Client: My target is the lysozyme inhibitor LprI-like N-terminal domain-containing protein from Brevundimonas: MIALFAATALSFAQADPEIQAQMTPVYLQCMAAAGRVPERRLACMTAETERQDHRLNVVYRRMRTAASPEDRIELRDMERAWIQMRDSYCAADRARAGAGSRAAVAFADCYLAETIERRVWLEHRGN

My starting nanobody, numbered sequentially, is: QVQLQESGGGLVQAGGSLRLSCAASGNTFSTKTMGWYRQAPGKEREFVAAIRPDGGTVYADSVKGRFTISRDNAKNTVYLQMNSLKPEDTAVYYCASDSVGYWGQGTQVTVSS

Computed backbone of the complex, before any changes:
């Protein structure tokens, strides 16, 4: 049994049912097929991150196009700051998981959840 | 609308300590990641530290071991304890809520040699 409870420092996005509900059916099928094999899980997470990042960029570009010059600067600065926070959070998750495939999976899982959370947040702000 | 108010900045000699506070309005605090960023003159704003709703923390390498972030959900307040301050820590420090959706007004920290 590989389940780790209290020691895992999941981001609140990783544990949030609303964020989990944003996972695509393709991702869920991929993860079910991958089982416990870290390399297969990583591939699923990477593919889903690409899908979610695409959606994030679509929302971001839409907001930027609709924004005033001043608001574009603020939007850029906020997005840059979010990227710094995401990278630092997920690097911490990687470090806690140790090395190798487990660390790569820990980073990818965090990265995916943070990407989804940001997309959802931008959609609500932009609408 | 979220409002953030930083306080606790000032002038301090190298090696000294300061404690920054950020009071957040509304009910958004307890479910949000909170963070500190800083901006030195002529530089881009950079990440300093963040704390998750569950208490998990992360720090920029440049401040790890010297700075401690904490939160008090009952008071809707996040803190940054800064020890062993260096001149390169001189900056305006900003509090941010929600994956950096809102900024505070900033508080100046000046570390003299």
């Amino acid at each position: 049994m590989i389940a780790l409870f209290a020691a895992t420092a999941l981001s609140f996005a990783q544990a949030d049912p609303e964020i989990q509900a944003q996972m695509t059916p393709v991702y869920l099928q991929c993860m079910a097929a991958a089982g416990r094999v870290p390399e297969r899980r990583l591939a699923c997470m990477t593919a889903e991150t690409e899908r979610q990042d695409h959606r994030l960029n679509v929302v971001y570009r839409r907001m930027r196009t609709a924004a005033s010059p001043e608001d574009r600067i603020e939007l850029r600065d906020m997005e840059r700051a979010w990227i710094q926070m995401r990278d630092s959070y997920c690097a911490a998750d990687r470090a806690r998981a140790g090395a190798g495939s487990r660390a790569a999976v820990a980073f990818a899982d965090c990265y995916l959840a943070e990407t989804i959370e940001r997309r959802v947040w931008l959609e609500h702000r932009g609408n | 609308q979220v409002q953030l108010q930083e306080s606790g900045g000032g002038l301090v000699q190298a090696g000294g300590s300061l404690r920054l506070s950020c009071a957040a309005s509304g009910n958004t605090f307890s479910t949000k990641t909170m963070g500190w960023y800083r901006q030195a003159p002529g530089k881009e704003r950079e990440f300093v530290a963040a704390i998750r709703p569950d208490g998990g923390t992360v720090y920029a390498d440049s401040v790890k071991g010297r700075f401690t972030i904490s939160r008090d959900n009952a008071k809707n307040t996040v803190y940054l304890q800064m020890n062993s301050l260096k001149p390169e820590d001189t900056a305006v420090y900003y509090c941010a809520s929600d994956s950096v959706g809102y900024w505070g007004q900033g508080t100046q920290v000046t570390v003299s040699s």

Consultant: All structures here, and all verdicts on binding, are computed rather than measured.

Client: Is a nanobody variant with T to M at position 57, D to M at 98 and V to P at 100 worth synthesizing for tighter binding?

Consultant: Yes, likely; it is predicted to bind better. The starting design has no reliable pose, but now M98 rests on the target's A81 and M85, and P100 on its W121, while M57 makes no lasting contact. Nonpolar side chains plausibly suit this greasy surface, though no change is isolated. This becomes the template, our best design so far.

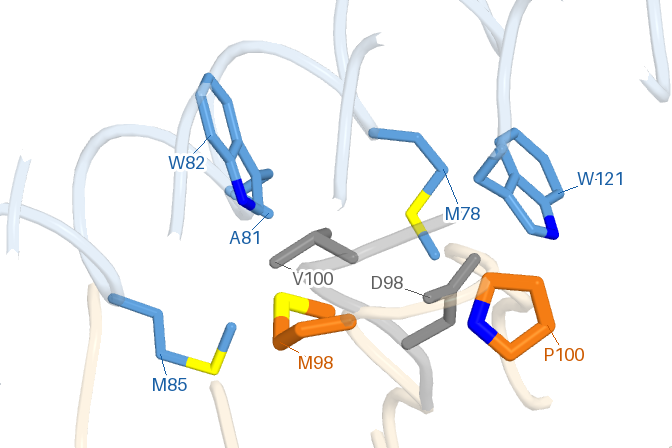
V to P at 100 and D to M at 98 near target A81, M85 and W121, with old side chains gray, new ones orange and target residues blue. These views use one predicted model apiece and draw its polar contacts as dashes; the text follows the consensus of the predictions, so the two can differ.

Client: Do A to D at position 50, S to R at 97 and Y to E at 102 weaken the interaction?

Consultant: Yes, it is predicted to weaken. In the template, A50 touches target Y89, S97 grazes M78, and Y102 lies against W121 and hydrogen-bonds to R125. The variant has no dependable pose, perhaps because charges sit poorly against these largely nonpolar partners.

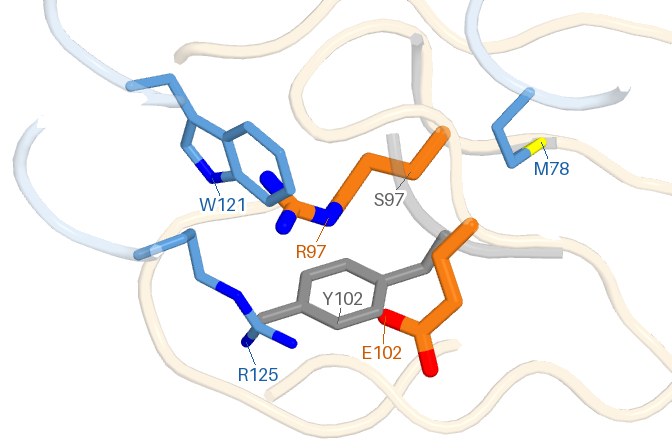
Y to E at 102 and S to R at 97, with target M78, W121 and R125.

Client: Would you expect R to K at position 52, D to G at 54 and G to K at 101 to loosen the hold?

Consultant: Yes, I expect it to loosen greatly, with no clear pose. The template's R52 lies on target Y89 and forms a salt bridge with D93, which lysine may not reproduce. D54 has no steady partner, but G101 brushes M78 and R118, so a positive charge there may be unwelcome.

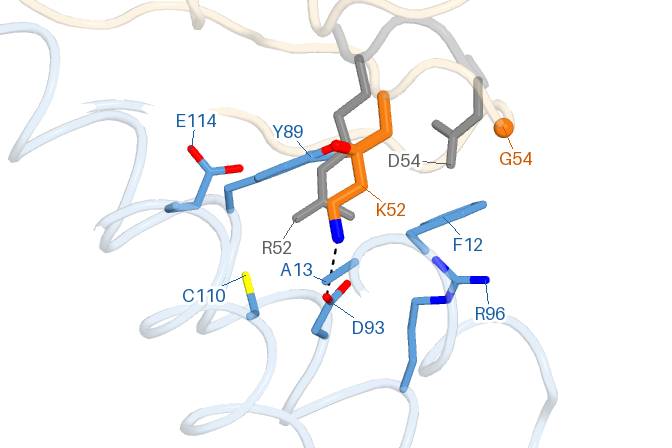
R to K at 52 and D to G at 54, with target Y89, D93 and R96.

Client: Is A to V at position 50, with R to N at 52 and G to S at 101, worth making?

Consultant: No, it probably binds far worse, and its placement is uncertain. Asparagine lacks the charge to pair with target D93, although the changes beside Y89 and M78 could also contribute.

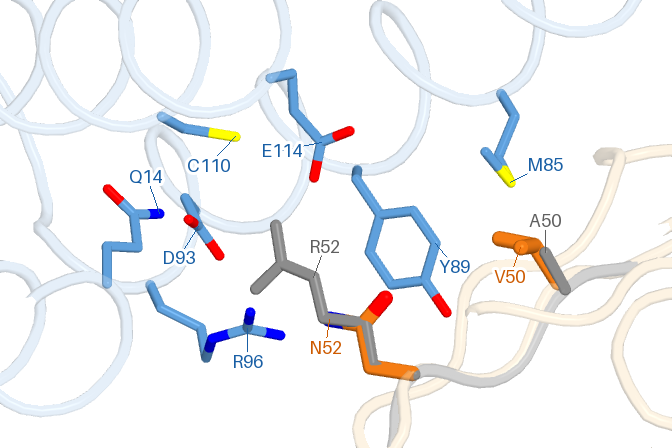
R to N at 52 and A to V at 50, with target M85, Y89 and D93.

Client: Do T to N at position 31, R to F at 52 and G to L at 56 weaken binding?

Consultant: Yes, greatly, by prediction, and no trustworthy pose emerges. T31 has no regular contact to lose. Phenylalanine cannot keep the salt bridge to target D93, and leucine might disturb G56's backbone hydrogen bond to Y89.

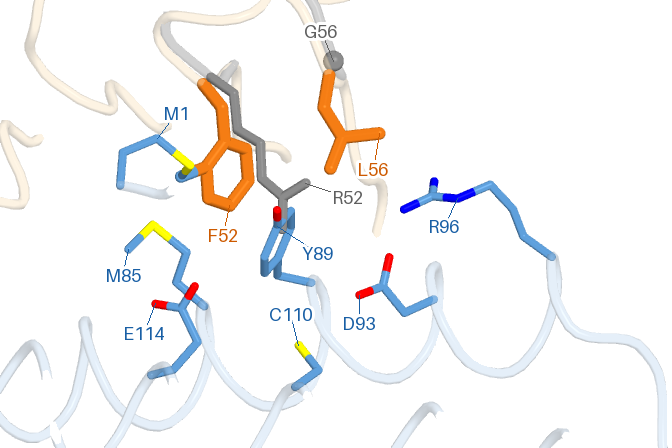
R to F at 52 and G to L at 56, with target Y89, D93 and R96.

Client: Would A to M at position 50 alone loosen the hold?

Consultant: Yes, the modelled hold loosens and the pose becomes uncertain. A50 sits against target Y89 and hydrogen-bonds to it through the backbone. This template may lack room for a longer side chain.

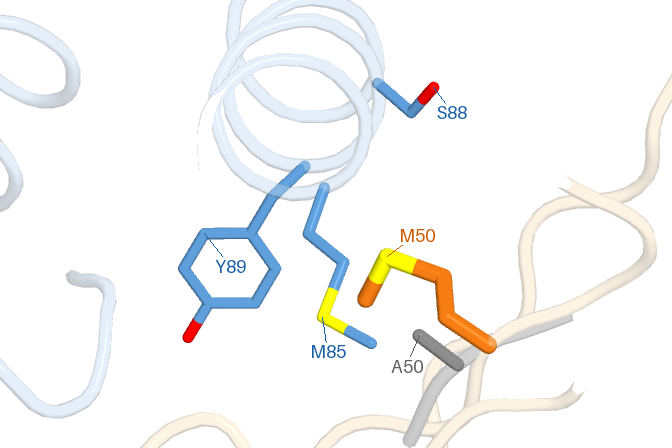
A to M at 50, with target M85, S88 and Y89.

Client: Should I synthesize T to N at position 31, R to F at 52 and P to I at 100?

Consultant: No, it probably binds worse, again without a settled pose. It gives up both the arginine that pairs with target D93 and the proline on W121, and either loss could matter.

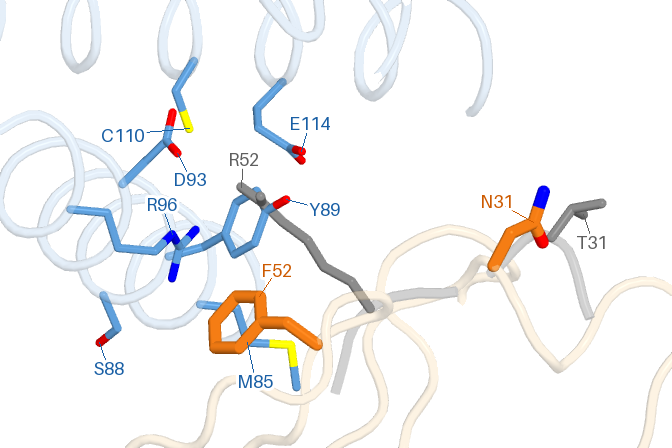
R to F at 52 and T to N at 31, with target Y89, D93 and R96.

Client: Does M to Y at position 98 weaken the interaction?

Consultant: Yes, the prediction is much weaker, with no credible pose. Flexible M98 fits against target A81 and M85, where a rigid ring with a polar tip may not.

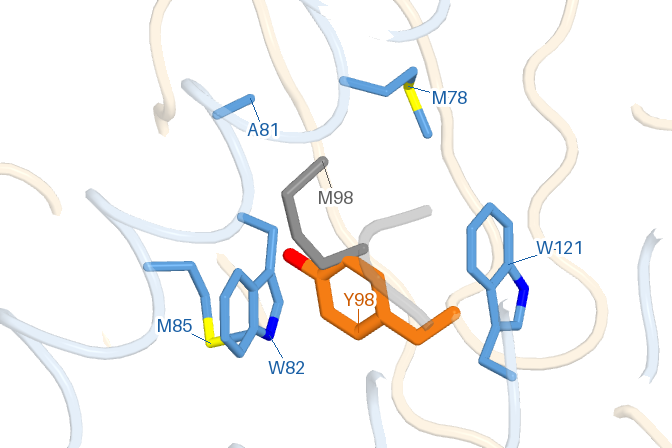
M to Y at 98, with target A81, W82 and M85.

Client: Would I to H at position 51, G to D at 56 and V to I at 58 loosen the hold?

Consultant: Yes, I expect it to loosen. In the template, all three positions meet target Y89: I51 faintly, G56 through its backbone, and V58 while also touching S88. The variant cannot be placed reliably, so the cause is unclear.

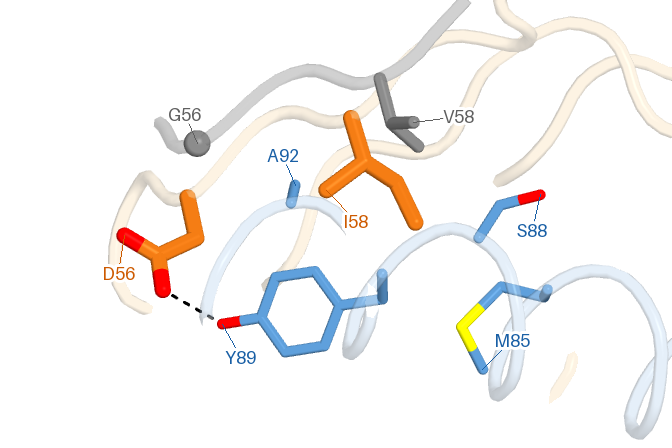
V to I at 58 and G to D at 56, with target S88 and Y89.

Client: Is A to M at position 50, with G to F at 101 and Y to L at 102, worth synthesizing?

Consultant: Yes, likely; predicted binding improves, and this becomes the template. Where glycine only brushed the surface, F101 nestles among target M78, A81, W82 and M85. M50 spans M85, S88 and Y89, while L102 keeps W121 but loses R125. The pose shifts: the nanobody's Y37 gains M85 and its E44 pairs with R80, while G56 and V58 leave Y89. Since M50 alone scored worse, its fit may depend on that shift.

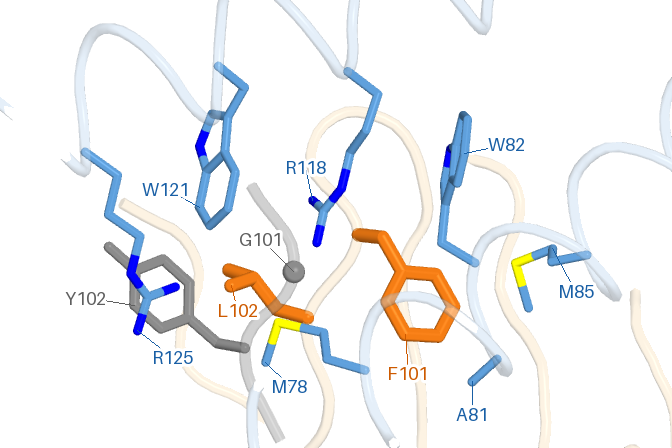
G to F at 101 and Y to L at 102, with target M78, W82, M85 and W121.

Client: Does G to V at position 56 weaken the interaction?

Consultant: No, it is predicted to tighten greatly, so the template takes V56. Glycine has no steady contact in this pose, while valine just reaches target A92 and R96, and the nanobody's S99 gains a hydrogen bond to E114. These modest contacts don't explain so large a gain.

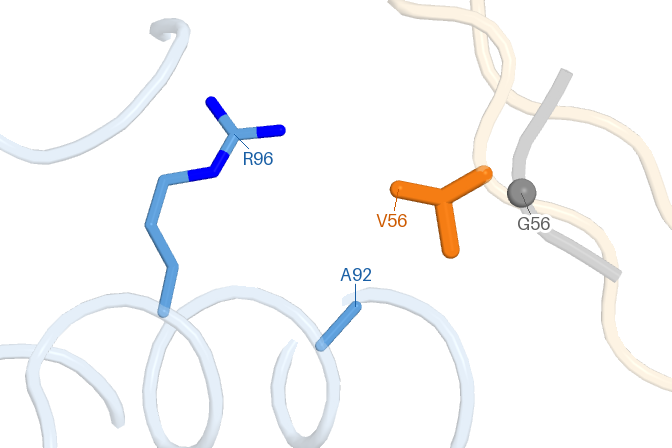
G to V at 56, with target A92 and R96.

Client: Would you expect S to P at position 99 to loosen the hold?

Consultant: No, I expect it to tighten, and P99 joins the template. Proline keeps serine's contact with target F12 and adds E117, although both the hydrogen bond to E114 and M98's contact with that residue go. A stiffer CDR3 loop may outweigh those losses.

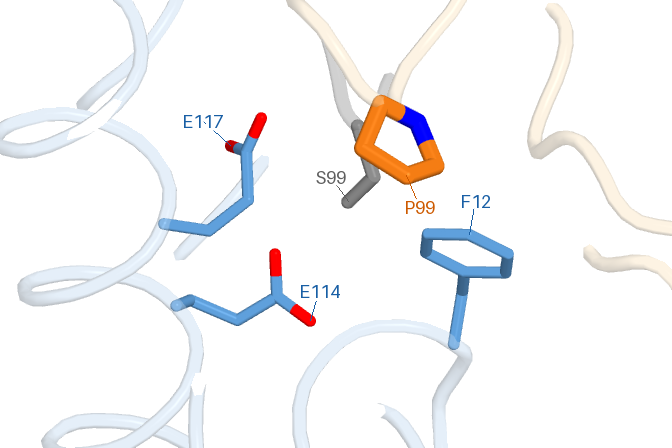
S to P at 99, with target F12, E114 and E117.

Client: Is T to S at position 31 worth making?

Consultant: Probably not; predicted binding is about the same, so the template keeps threonine. It only skims target F12, and serine's loss of that touch appears to cost little.

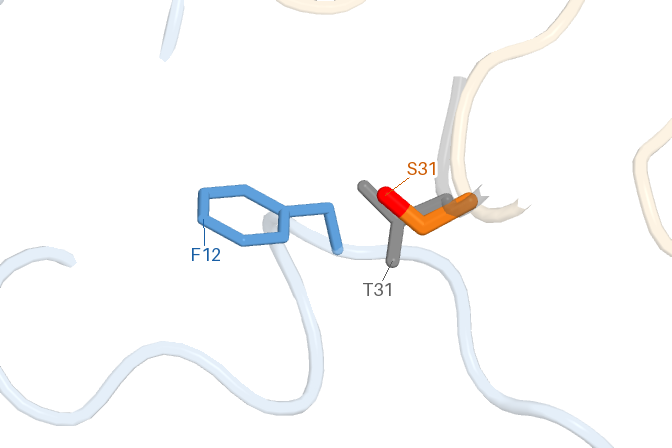
T to S at 31, with target F12.

Client: Does F to L at position 101 weaken the interaction?

Consultant: Yes, severely, in the prediction. Leucine keeps target A81 and W82 but loses M78, M85 and the backbone hydrogen bond to R118. The nanobody's T33, M98 and L102 also lose contacts, although F47 gains a hydrogen bond to Q84. The large ring seems to seat the surrounding interface.

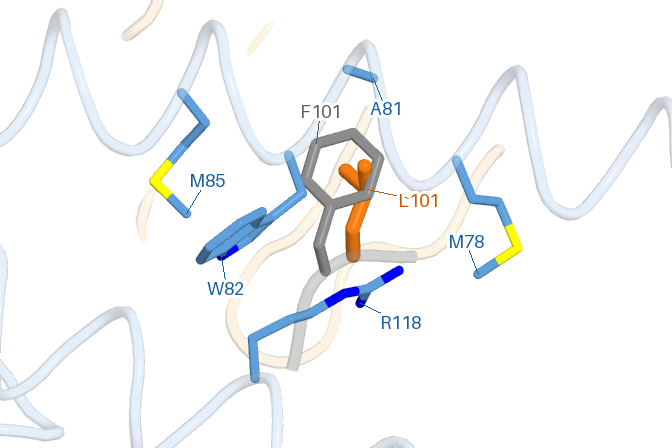
F to L at 101, with target M78, A81, W82, M85 and R118.

Client: Would R to Y at position 52, A to I at 96 and F to I at 101 loosen the hold?

Consultant: Yes, the computed hold is far looser, in a different pose. Y52 meets target R94 and F107 instead of Y89 and D93, I96 grazes T46 instead of M85, and I101 lands on T46, T49 and E50. Removing two apparent anchors may be what displaces the nanobody.

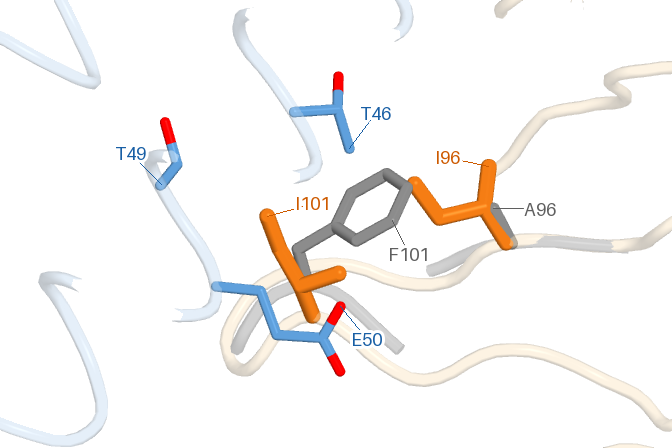
F to I at 101 and A to I at 96, with target T46, T49 and E50 and the template laid onto the new pose.

Client: Is R to F at position 52, with D to W at 54 and V to D at 56, worth synthesizing?

Consultant: No, it probably binds far worse. F52 and W54 both lie on target Y89, but the salt bridges from R52 to D93 and D54 to R96 disappear. D56 finds no stable partner, and the nanobody's T33, Y37 and M50 lose contacts. Aromatic packing seemingly cannot make up for all that.

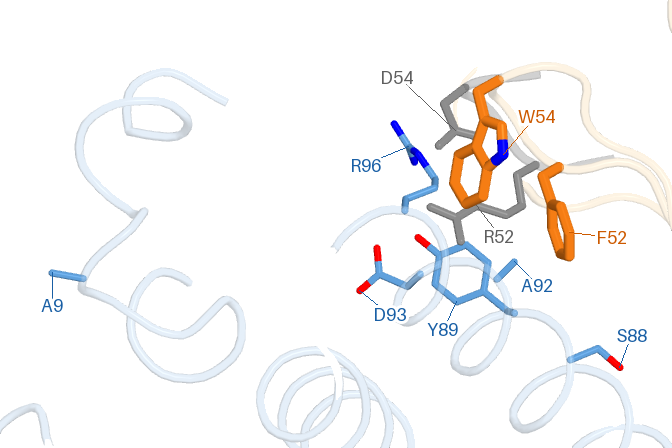
R to F at 52 and D to W at 54, with target Y89, D93 and R96.

Client: Does P to Y at position 100 weaken the interaction?

Consultant: Yes, it is predicted to weaken greatly, leaving no reliable pose. Proline rests on target W121, and tyrosine may crowd that spot or let the loop lose its shape.

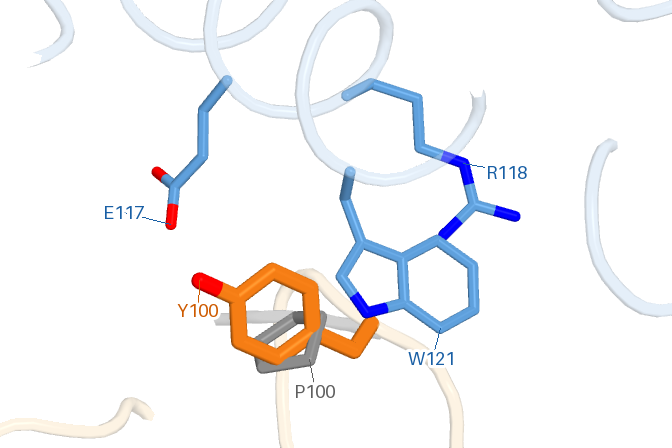
P to Y at 100, with target E117, R118 and W121.

Client: Which design is best overall?

Consultant: The template carrying M50, V56, M57, M98, P99, P100, F101 and L102, which has a confidently modelled interface and is predicted to bind far better than the start: QVQLQESGGGLVQAGGSLRLSCAASGNTFSTKTMGWYRQAPGKEREFVAMIRPDGVMVYADSVKGRFTISRDNAKNTVYLQMNSLKPEDTAVYYCASMPPFLWGQGTQVTVSS

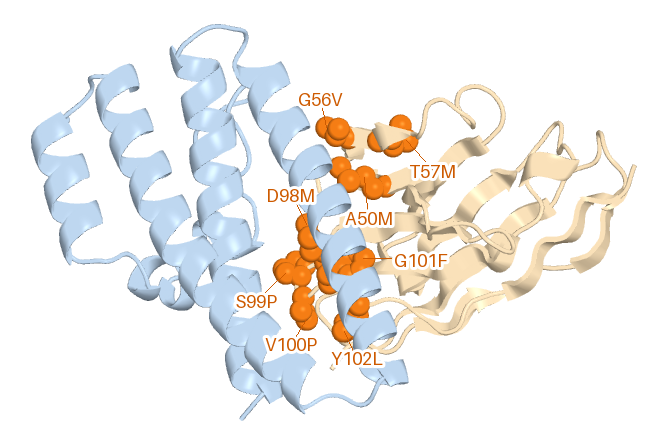
The final complex, target pale blue and nanobody pale orange, with side chains that differ from the start as orange spheres.

Client: What does this target want from a binder?

Consultant: The predictions favor nonpolar cover for its helical face. In CDR3, that means phenylalanine at 101 among target M78, A81, W82 and M85, methionine at 98 on M85 and Y89, proline at 99 by F12, and proline at 100 and leucine at 102 on W121. The nanobody's T33, Y37, F47, W103 and, in this pose, M50 extend that cover, with valine favored at 56.

At the edges they favor matched charges: the nanobody's R52, D54 and E44 opposite target D93, R96 and R80. They argue against shrinking F101 or putting tyrosine at 98 or 100. Replacing R52 and adding charges near the nonpolar patch also look best avoided, though those changes only ever appear alongside others.